The target is an Rpn family recombination-promoting nuclease/putative transposase from Bacillota.

Target sequence: MLGVEYQSTIDQKMVVRTRIYEMLDYYNQLISGRKKLMPNIMIVFYAGSSFWKAPQRLQEMMDKSKSMEKYYNDWKYFFVDIKEIDTTKIKNSQVRYLVEAVQGLYEGSKRINDENR

Starting minibinder sequence: NPLPLLLIILEAIATYAESNGDDELAELVMRVYAAIASGSSDDDNYSVTVRYDDDDDSFYFFFRRRRR

In silico complex, binder last:
């Protein structure tokens, strides 16, 4: 149903890894006797400080031929960056505090860098 | 025990999805959250599989509704 990948560092191969995880789950469902798959949603939760520059769509990793592009399959995962979360909507105060603390740490570093420009 | 960390991550994901206009995804995530948070007294509702990647300090969770 739901696959969640926690990442503290950038992995350029994440789109392939999450696709593998999804396919393994579907294969295991079929082996267990399911006739129709329970849909799996793959989410990457990134808690690192750097910009997530890894490909989010499989085709972004491909050495594509333009003449063949319409035949290529594609895939993507749902991406969540801790730095972009609106913490005012987090109901649990302990969760909100932790997320805000992480965000404050990164914003402090970013603000220092901007001042040095 | 990974469950407290997982609940934190799920609430954060749901918050992001709601802010991004993905309301149906946020609802799904919060249903998984609620099942885990209450299902610690009823293990038949959901199963959680955790895998660790010791090379890059990453891990991932699978949430599967129990059929029985």
């Amino acid at each position: 149903m739901l696959g969640v990948e926690y990442q503290s560092t950038i992995d350029q191969k994440m789109v392939v890894r999450t696709r593998i995880y999804e396919m393994l789950d579907y294969y295991n469902q079929l082996i267990s006797g399911r006739k129709k798959l329970m849909p799996n949603i793959m989410i990457v939760f990134y808690a690192g400080s750097s910009f997530w520059k890894a490909p989010q769509r499989l085709q972004e990793m491909m050495d594509k031929s333009k003449s063949m592009e319409k035949y290529y399959n594609d895939w993507k995962y749902f991406f969540v960056d801790i730095k972009e979360i609106d913490t005012t909507k987090i109901k649990n105060s302990q969760v909100r505090y932790l997320v805000e603390a992480v965000q404050g740490l990164y914003e402090g570093s970013k603000r220092i860098n901007d001042e040095n420009r | 025990n990974p469950l407290p960390l997982l609940l934190i991550i799920l609430e954060a994901i749901a918050t992001y999805a709601e802010s991004n206009g993905d309301d149906e995804l946020a609802e799904l995530v919060m249903r998984v959250y609620a099942a885990i948070a209450s299902g610690s007294s009823d293990d038949d509702n959901y199963s959680v599989t955790v895998r660790y990647d010791d090379d890059d300090d990453s891990f991932y969770f699978f949430f599967r509704r129990r059929r029985r």

All structures and outcomes here come from a model that predicts and rates the interface, not from laboratory measurements.

## Candidate 1: Ala12, Ser19 and Leu28

With the starting binder as the template, what comes of A12N and S19A in its first helix and L28I in its second?

The candidate ranks worse, and the model cannot place it reliably. Ala12 had rested against the target's Phe45, while the other two residues only grazed the target. A polar asparagine beside that aromatic ring is a plausible cause, though it is not tested alone.

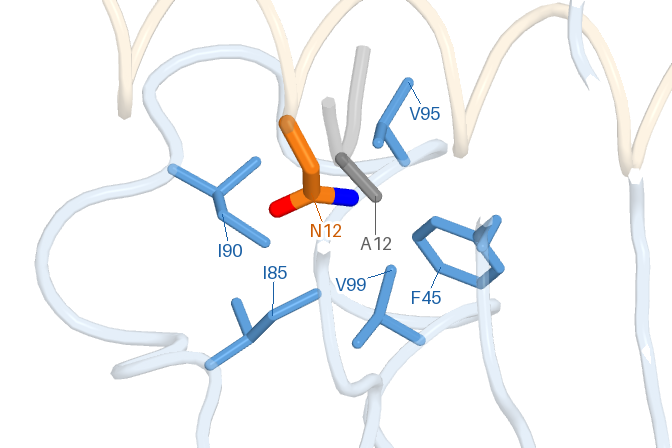
A12N near target Phe45, Ile85 and Ile90, with the old side chain gray, the new one orange and target residues blue. Throughout, dashed lines are the polar contacts of just the one model drawn; the discussion ignores those that don't recur across predictions.

## Candidate 2: Ile8, Ser19 and Phe59

How does the binder respond to I8L and S19E in the first helix, plus F59K in the second strand?

Its rank is about the same, so the template stays. Leu8 preserves the contacts with target Val95 and Leu98. Glu19 reaches target Ile85 and hydrogen-bonds to the backbone of Asp86, but brings two negative charges together. Lys59 keeps the backbone bond to target Tyr6 while losing the side-chain packing. These gains and losses, with new contacts elsewhere to target Met1 and Met38, may cancel.

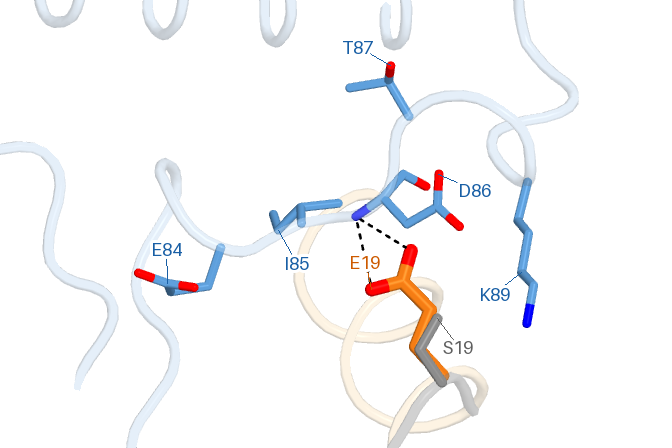
S19E beside target Ile85, Asp86 and Lys89.

## Candidate 3: Glu11

What does E11Y, in the first helix, do by itself?

Predicted binding is essentially unchanged, and the mutation is not adopted. Like glutamate, tyrosine lies against target Ile90, Asn92 and Val95. It keeps the hydrogen bond to the backbone of Asn92 but drops the one to Lys91, so the ring seems to offer no net advantage.

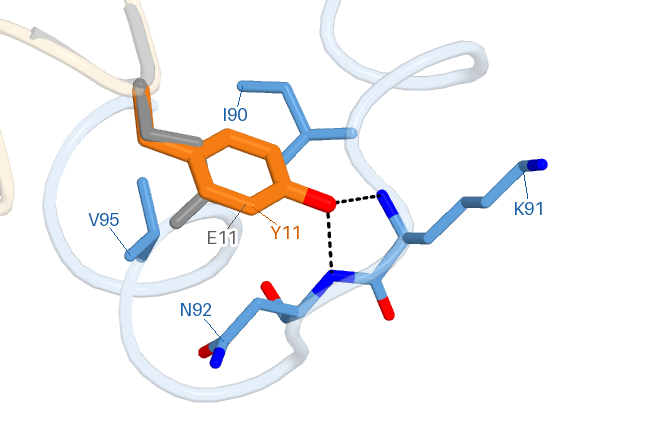
E11Y with target Ile90, Lys91, Asn92 and Val95.

## Candidate 4: Glu11, Asp57 and Phe62

What if E11Y comes with D57K and F62L in the second strand?

This combination ranks higher and becomes the template. Tyr11 retains the packing on target Ile90, Asn92 and Val95, without glutamate's hydrogen bonds. Position 57 goes from brushing the target to having no steady partner, and Leu62 meets target Met1 instead of Gly3 and Tyr21. The binder's Asp56 also gains a hydrogen bond to target Gln7. Since E11Y alone is neutral, the gain presumably needs one or both strand mutations.

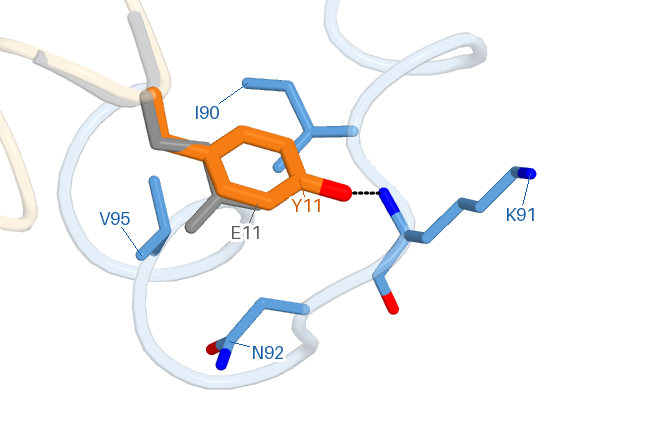
E11Y in this combination, among target Ile90, Lys91, Asn92 and Val95.

## Candidate 5: Ile13, Leu25 and Asp56

Where do the helix mutations I13E and L25Q, with D56R in the loop between the strands, leave the design?

It is far less likely to bind, by the model, and has no dependable docked position. Ile13 had nestled among target Val4, Ile43, Phe45 and Val80, and Leu25 against Ile41 and Phe78, all poor partners for polar groups. Arginine also cannot replace Asp56 in its salt bridge to target Arg17. Any of the three could contribute.

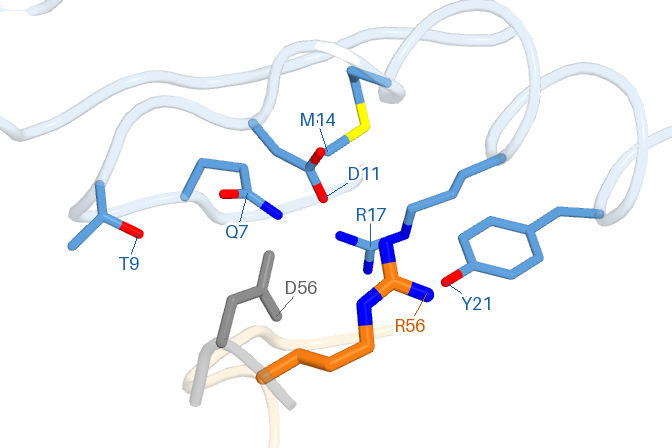
D56R near target Gln7, Asp11 and Arg17, with the variant laid onto the template's pose.

## Candidate 6: Tyr60

How does Y60M, in the second strand, compare with the template?

It is inferior by the score. Tyrosine spans target Gly3, Val4, Glu5, Tyr21 and Met42, whereas methionine holds only Tyr21. A slender, flexible chain apparently covers this surface less well than a broad ring, and a new hydrogen bond from binder Tyr11 to the backbone of target Asn92 does not compensate.

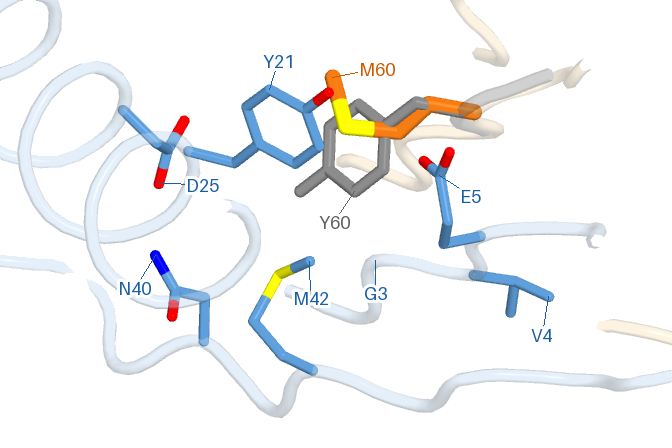
Y60M facing target Gly3, Val4, Glu5, Tyr21 and Met42.

## Candidate 7: Ile8, Ile9 and Leu10

What is the effect of I8V, I9V and L10M, consecutive mutations in the first helix?

Together they are predicted to diminish binding. The shorter Val8 only skims target Val95 and Leu98, which isoleucine had pressed against. Val9 still meets target Tyr6 and Phe45, and Met10 makes firmer contact with target Leu2. Lost reach at position 8 is the most visible explanation, although it is not isolated.

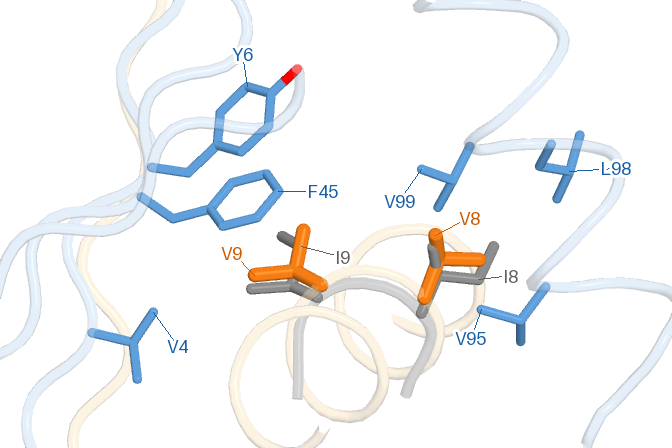
I9V and I8V near target Tyr6, Phe45, Val95 and Leu98.

## Candidate 8: Ala17

What follows from A17L in the first helix?

The ranking hardly moves, and the template is retained. Alanine's glancing contact with target Phe78 gives way to an equally faint one with Ile43, while the binder's Tyr16 loses its packing on Phe78. The added bulk seems to find nothing useful to fill.

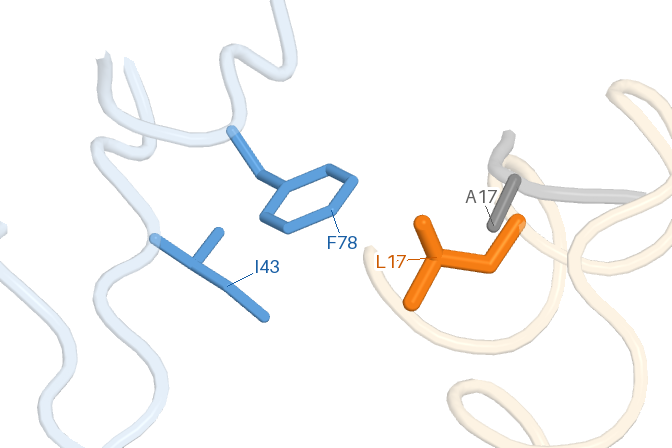
A17L with target Ile43 and Phe78.

## Candidate 9: Tyr16, Ser19 and Arg65

How do Y16L and S19D in the first helix fare alongside R65I in the second strand?

They rank far lower, with no trustworthy model of the complex. Tyr16 had covered target Phe78, Val80 and Ile85, while Ser19 and Arg65 were peripheral. Removing the ring may be costly, and Asp19 might be repelled by the target's Glu84 and Asp86, but these effects cannot be separated.

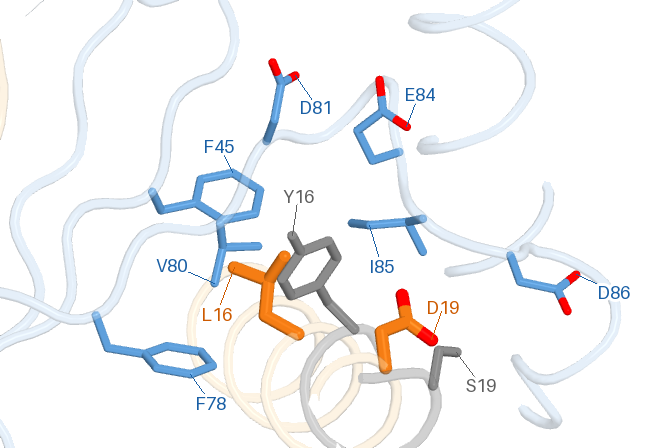
Y16L and S19D overlaid on the template's pose, near target Phe78, Val80, Ile85 and Asp86.

## Candidate 10: Ile9, Leu10 and Asp56

What happens with I9T and L10K in the first helix and D56E in the loop between the strands?

The candidate ranks far worse, and its placement is uncertain. Ile9 had leaned on target Tyr6 and Phe45, and Leu10 lay just within reach of Leu2, so both mutations bring polarity to a greasy region. Glu56 keeps the charge that pairs with target Arg17, making the helix mutations the likelier, though unproven, causes.

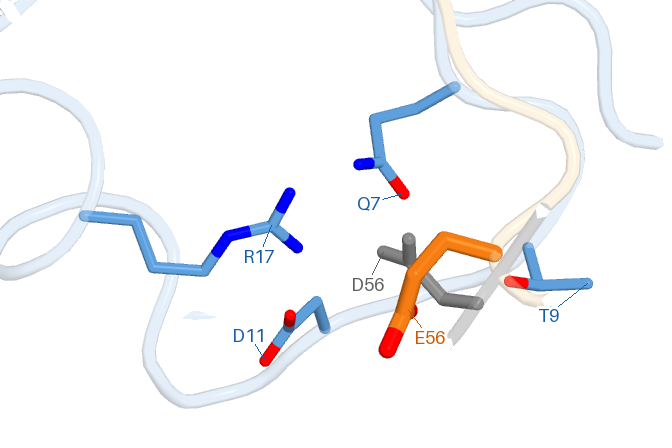
D56E superimposed on the template's pose, beside target Gln7, Asp11 and Arg17.

## Candidate 11: Ile13

How does the model judge I13T alone?

The binder is less likely to bind, by the model. Threonine keeps contact with target Ile43 but loses Val4, Phe45 and Val80. It is branched like isoleucine, yet smaller and polar, which suggests that this first-helix position needs a substantial nonpolar side chain. That reading also fits candidate 5, which carries glutamate here.

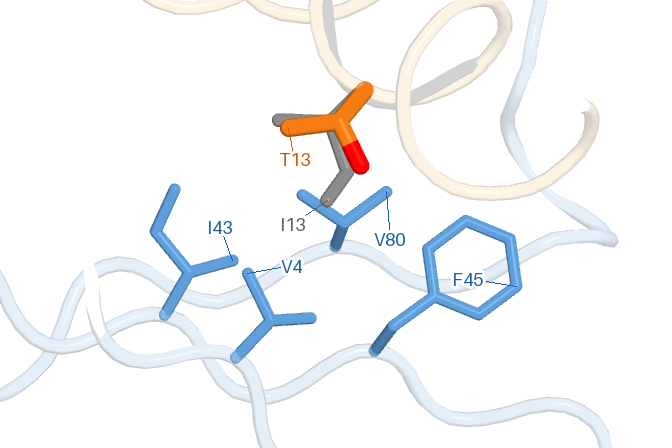
I13T among target Val4, Ile43, Phe45 and Val80.

## Candidate 12: Arg64

What results from R64K, an exchange of positive residues in the second strand?

It is predicted to boost binding and is carried into the template. Both side chains touch target Met1, but lysine adds a salt bridge to Asp25. Arginine makes that bridge in the starting design and lacks it in candidate 4, so lysine may simply position its charge better in the present setting.

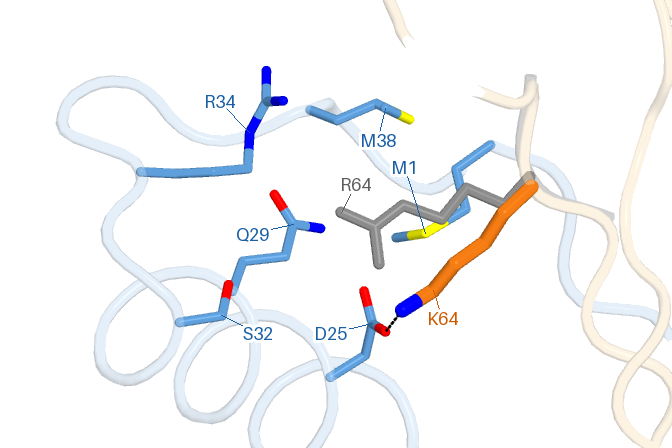
R64K near target Met1, Asp25 and Arg34.

## Candidate 13: Tyr11

Where does Y11W, in the first helix, stand against the new template?

It ranks lower. In this template, Tyr11 lies against target Ile90, Asn92 and Val95 and hydrogen-bonds to the backbone of Asn92. Tryptophan loses both that bond and the Ile90 contact, perhaps because its larger ring system, with no hydroxyl, fits the target's loop less well.

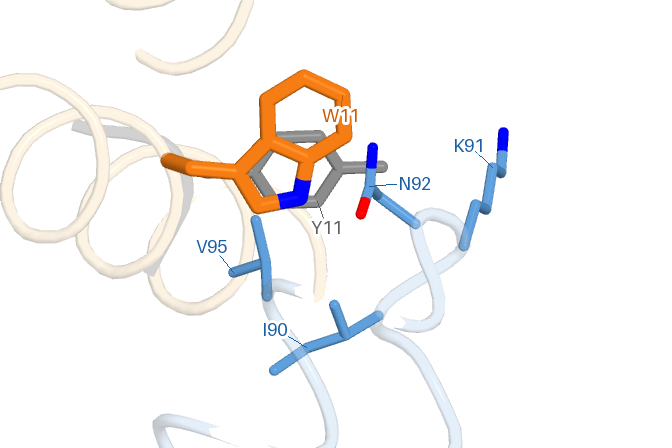
Y11W beside target Ile90, Asn92 and Val95.

## Candidate 14: Tyr60 again

What does Y60M do now that the binder carries Lys64?

Once more it ranks worse. Methionine reaches target Glu5, Tyr21 and Met42 this time, but misses Gly3 and Val4. Although binder Phe61 picks up Val4, hydrogen bonds from binder Asp56 and Ser58 to target Gln7 and Arg17 disappear. Two templates thus agree in favoring the ring.

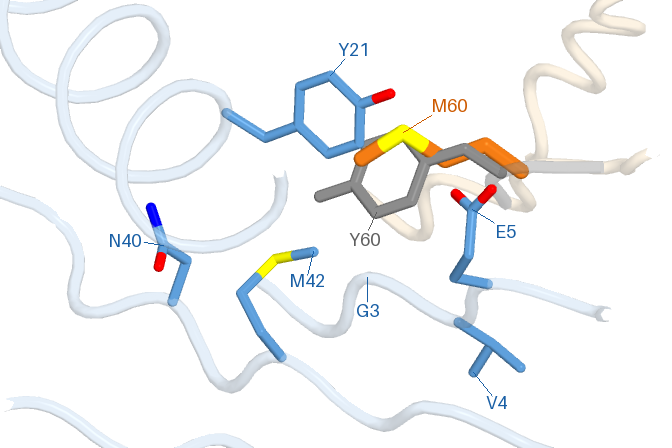
Y60M with target Gly3, Val4, Glu5, Tyr21 and Met42.

## Candidate 15: Leu10

How is the design affected by L10V in the first helix?

It is far inferior by the score, and the model settles on no convincing arrangement. Leu10 had only brushed target Leu2, so the contacts do not explain the drop. Valine favors helices less than leucine does and might disturb the binder's own fold.

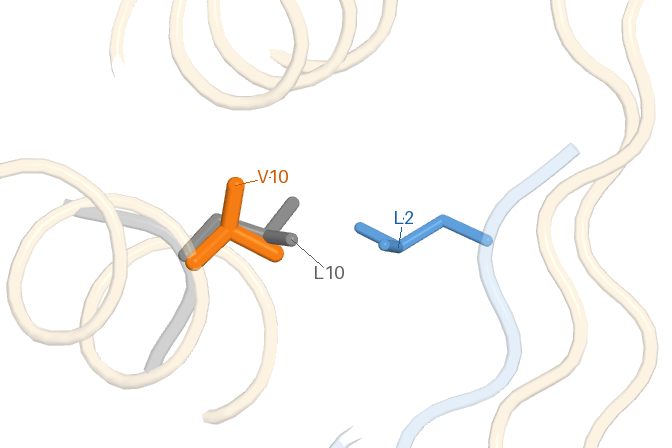
L10V near target Leu2.

## Candidate 16: Leu25

What comes of L25R in the second helix?

It is predicted to diminish binding sharply. Leucine sits against target Ile41 and Phe78, while arginine keeps Phe78 and shifts to Ile43. Binder Ala17, Leu28 and Val32 gain contacts, but Lys64 loses its salt bridge to target Asp25. The cost of putting a charge on a hydrophobic patch, along with that lost bridge, probably outweighs the extra packing.

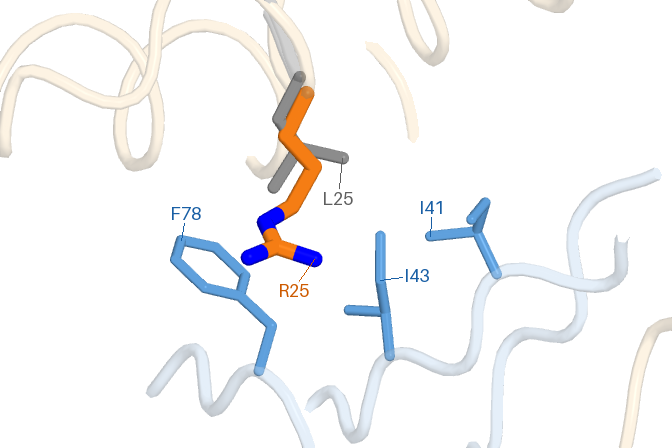
L25R against target Ile41, Ile43 and Phe78.

## Candidate 17: Leu25, Leu28 and Arg51

How do L25Y and L28D in the second helix perform with R51M in the first strand?

The result ranks far lower and cannot be docked with confidence. Leu25 had contacted target Ile41 and Phe78, with Leu28 at the fringe of Ile41 and Arg51 just reaching target Tyr21. Tyrosine may crowd the hydrophobic patch, and aspartate adds a charge beside it, but no single mutation can be blamed.

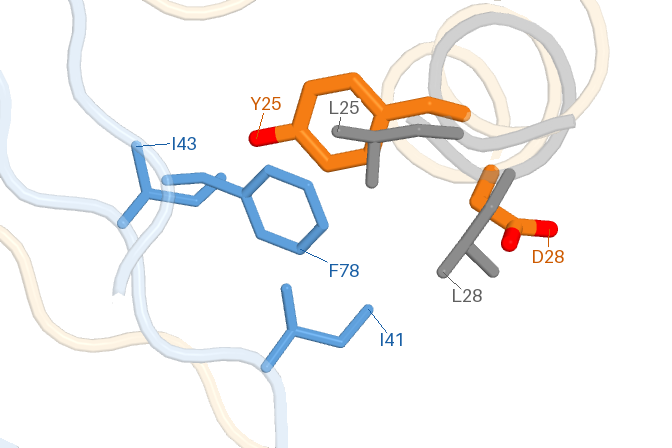
L25Y and L28D near target Ile41, Ile43 and Phe78.

## Candidate 18: Arg51

What does the first-strand mutation R51A do alone?

By the model, it makes binding less likely. Arginine grazes target Tyr21, and alanine has no lasting target contact. So small a loss hardly explains the result; arginine may matter through its charge or by supporting the binder's strands.

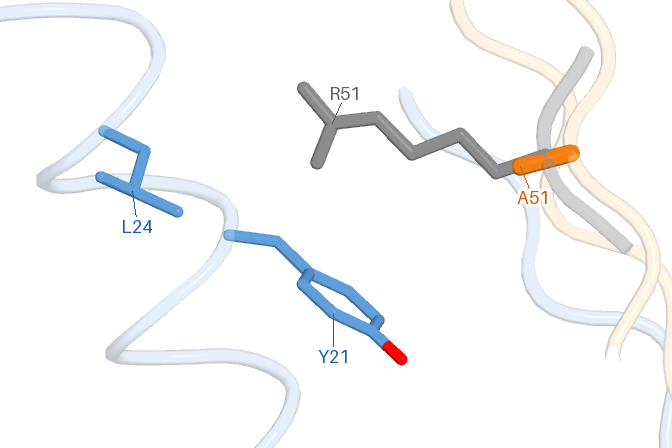
R51A with target Tyr21 and Leu24.

## Candidate 19: Phe63

How does F63I, in the second strand, compare with the template?

It ranks far better and is kept. Isoleucine preserves the backbone hydrogen bonding and packing with target Leu2 but gives up Val4. Elsewhere, binder Val32 gains contact with Leu2, Tyr16 loses target Ile85, and Asp56 approaches the like charge of target Glu5. These mixed changes do not account for so large a gain. Compact, strand-favoring isoleucine may let the binder settle more comfortably against the target.

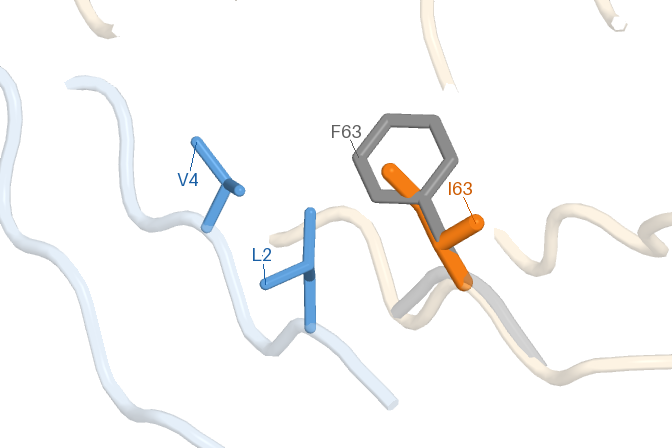
F63I beside target Leu2 and Val4.

## What the target wants

Candidate 19 is the best design overall. It carries E11Y, D57K, F62L, F63I and R64K, ranks far higher than the start, and has a confidently predicted interface.

Final sequence: NPLPLLLIILYAIATYAESNGDDELAELVMRVYAAIASGSSDDDNYSVTVRYDDDDKSFYFLIKRRRR

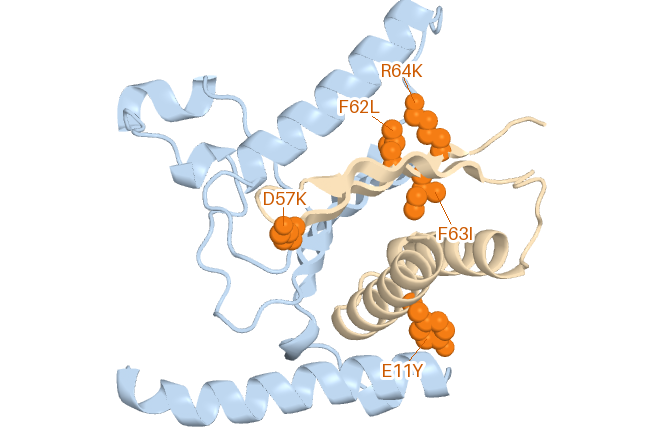
The whole final complex, with the target pale blue, the binder pale orange and side chains that differ from the start as orange spheres.

The predictions favor a binder that pairs a strand with the target's first strand, through backbone bonds from binder positions 59, 61 and 63 to target Tyr6, Val4 and Leu2. Along that strand they prefer tyrosine's broad ring to methionine at 60, isoleucine to phenylalanine at 63, and lysine at 64 opposite target Asp25. Acidic residues at binder positions 53 and 56 pair with target Arg17, though neither is tested alone.

They also favor helices that cover the target's hydrophobic surface. Binder Ile13 spans the cluster around target Ile43 and Phe45, flanked by nonpolar Ile8 and Ile9 and the small Ala12. Binder Tyr16 and Leu25 cover target Phe78. Beside the target's Ile90 to Asn92 loop, position 11 accepts glutamate or tyrosine, either of which can both pack and hydrogen-bond.

The clearest things to avoid, by the model, are a small polar residue at binder position 13, arginine at 25 and tryptophan at 11. Sparse contact does not make a position free to change: Leu10 and Arg51 scarcely meet the target, yet shortening either is predicted to diminish binding.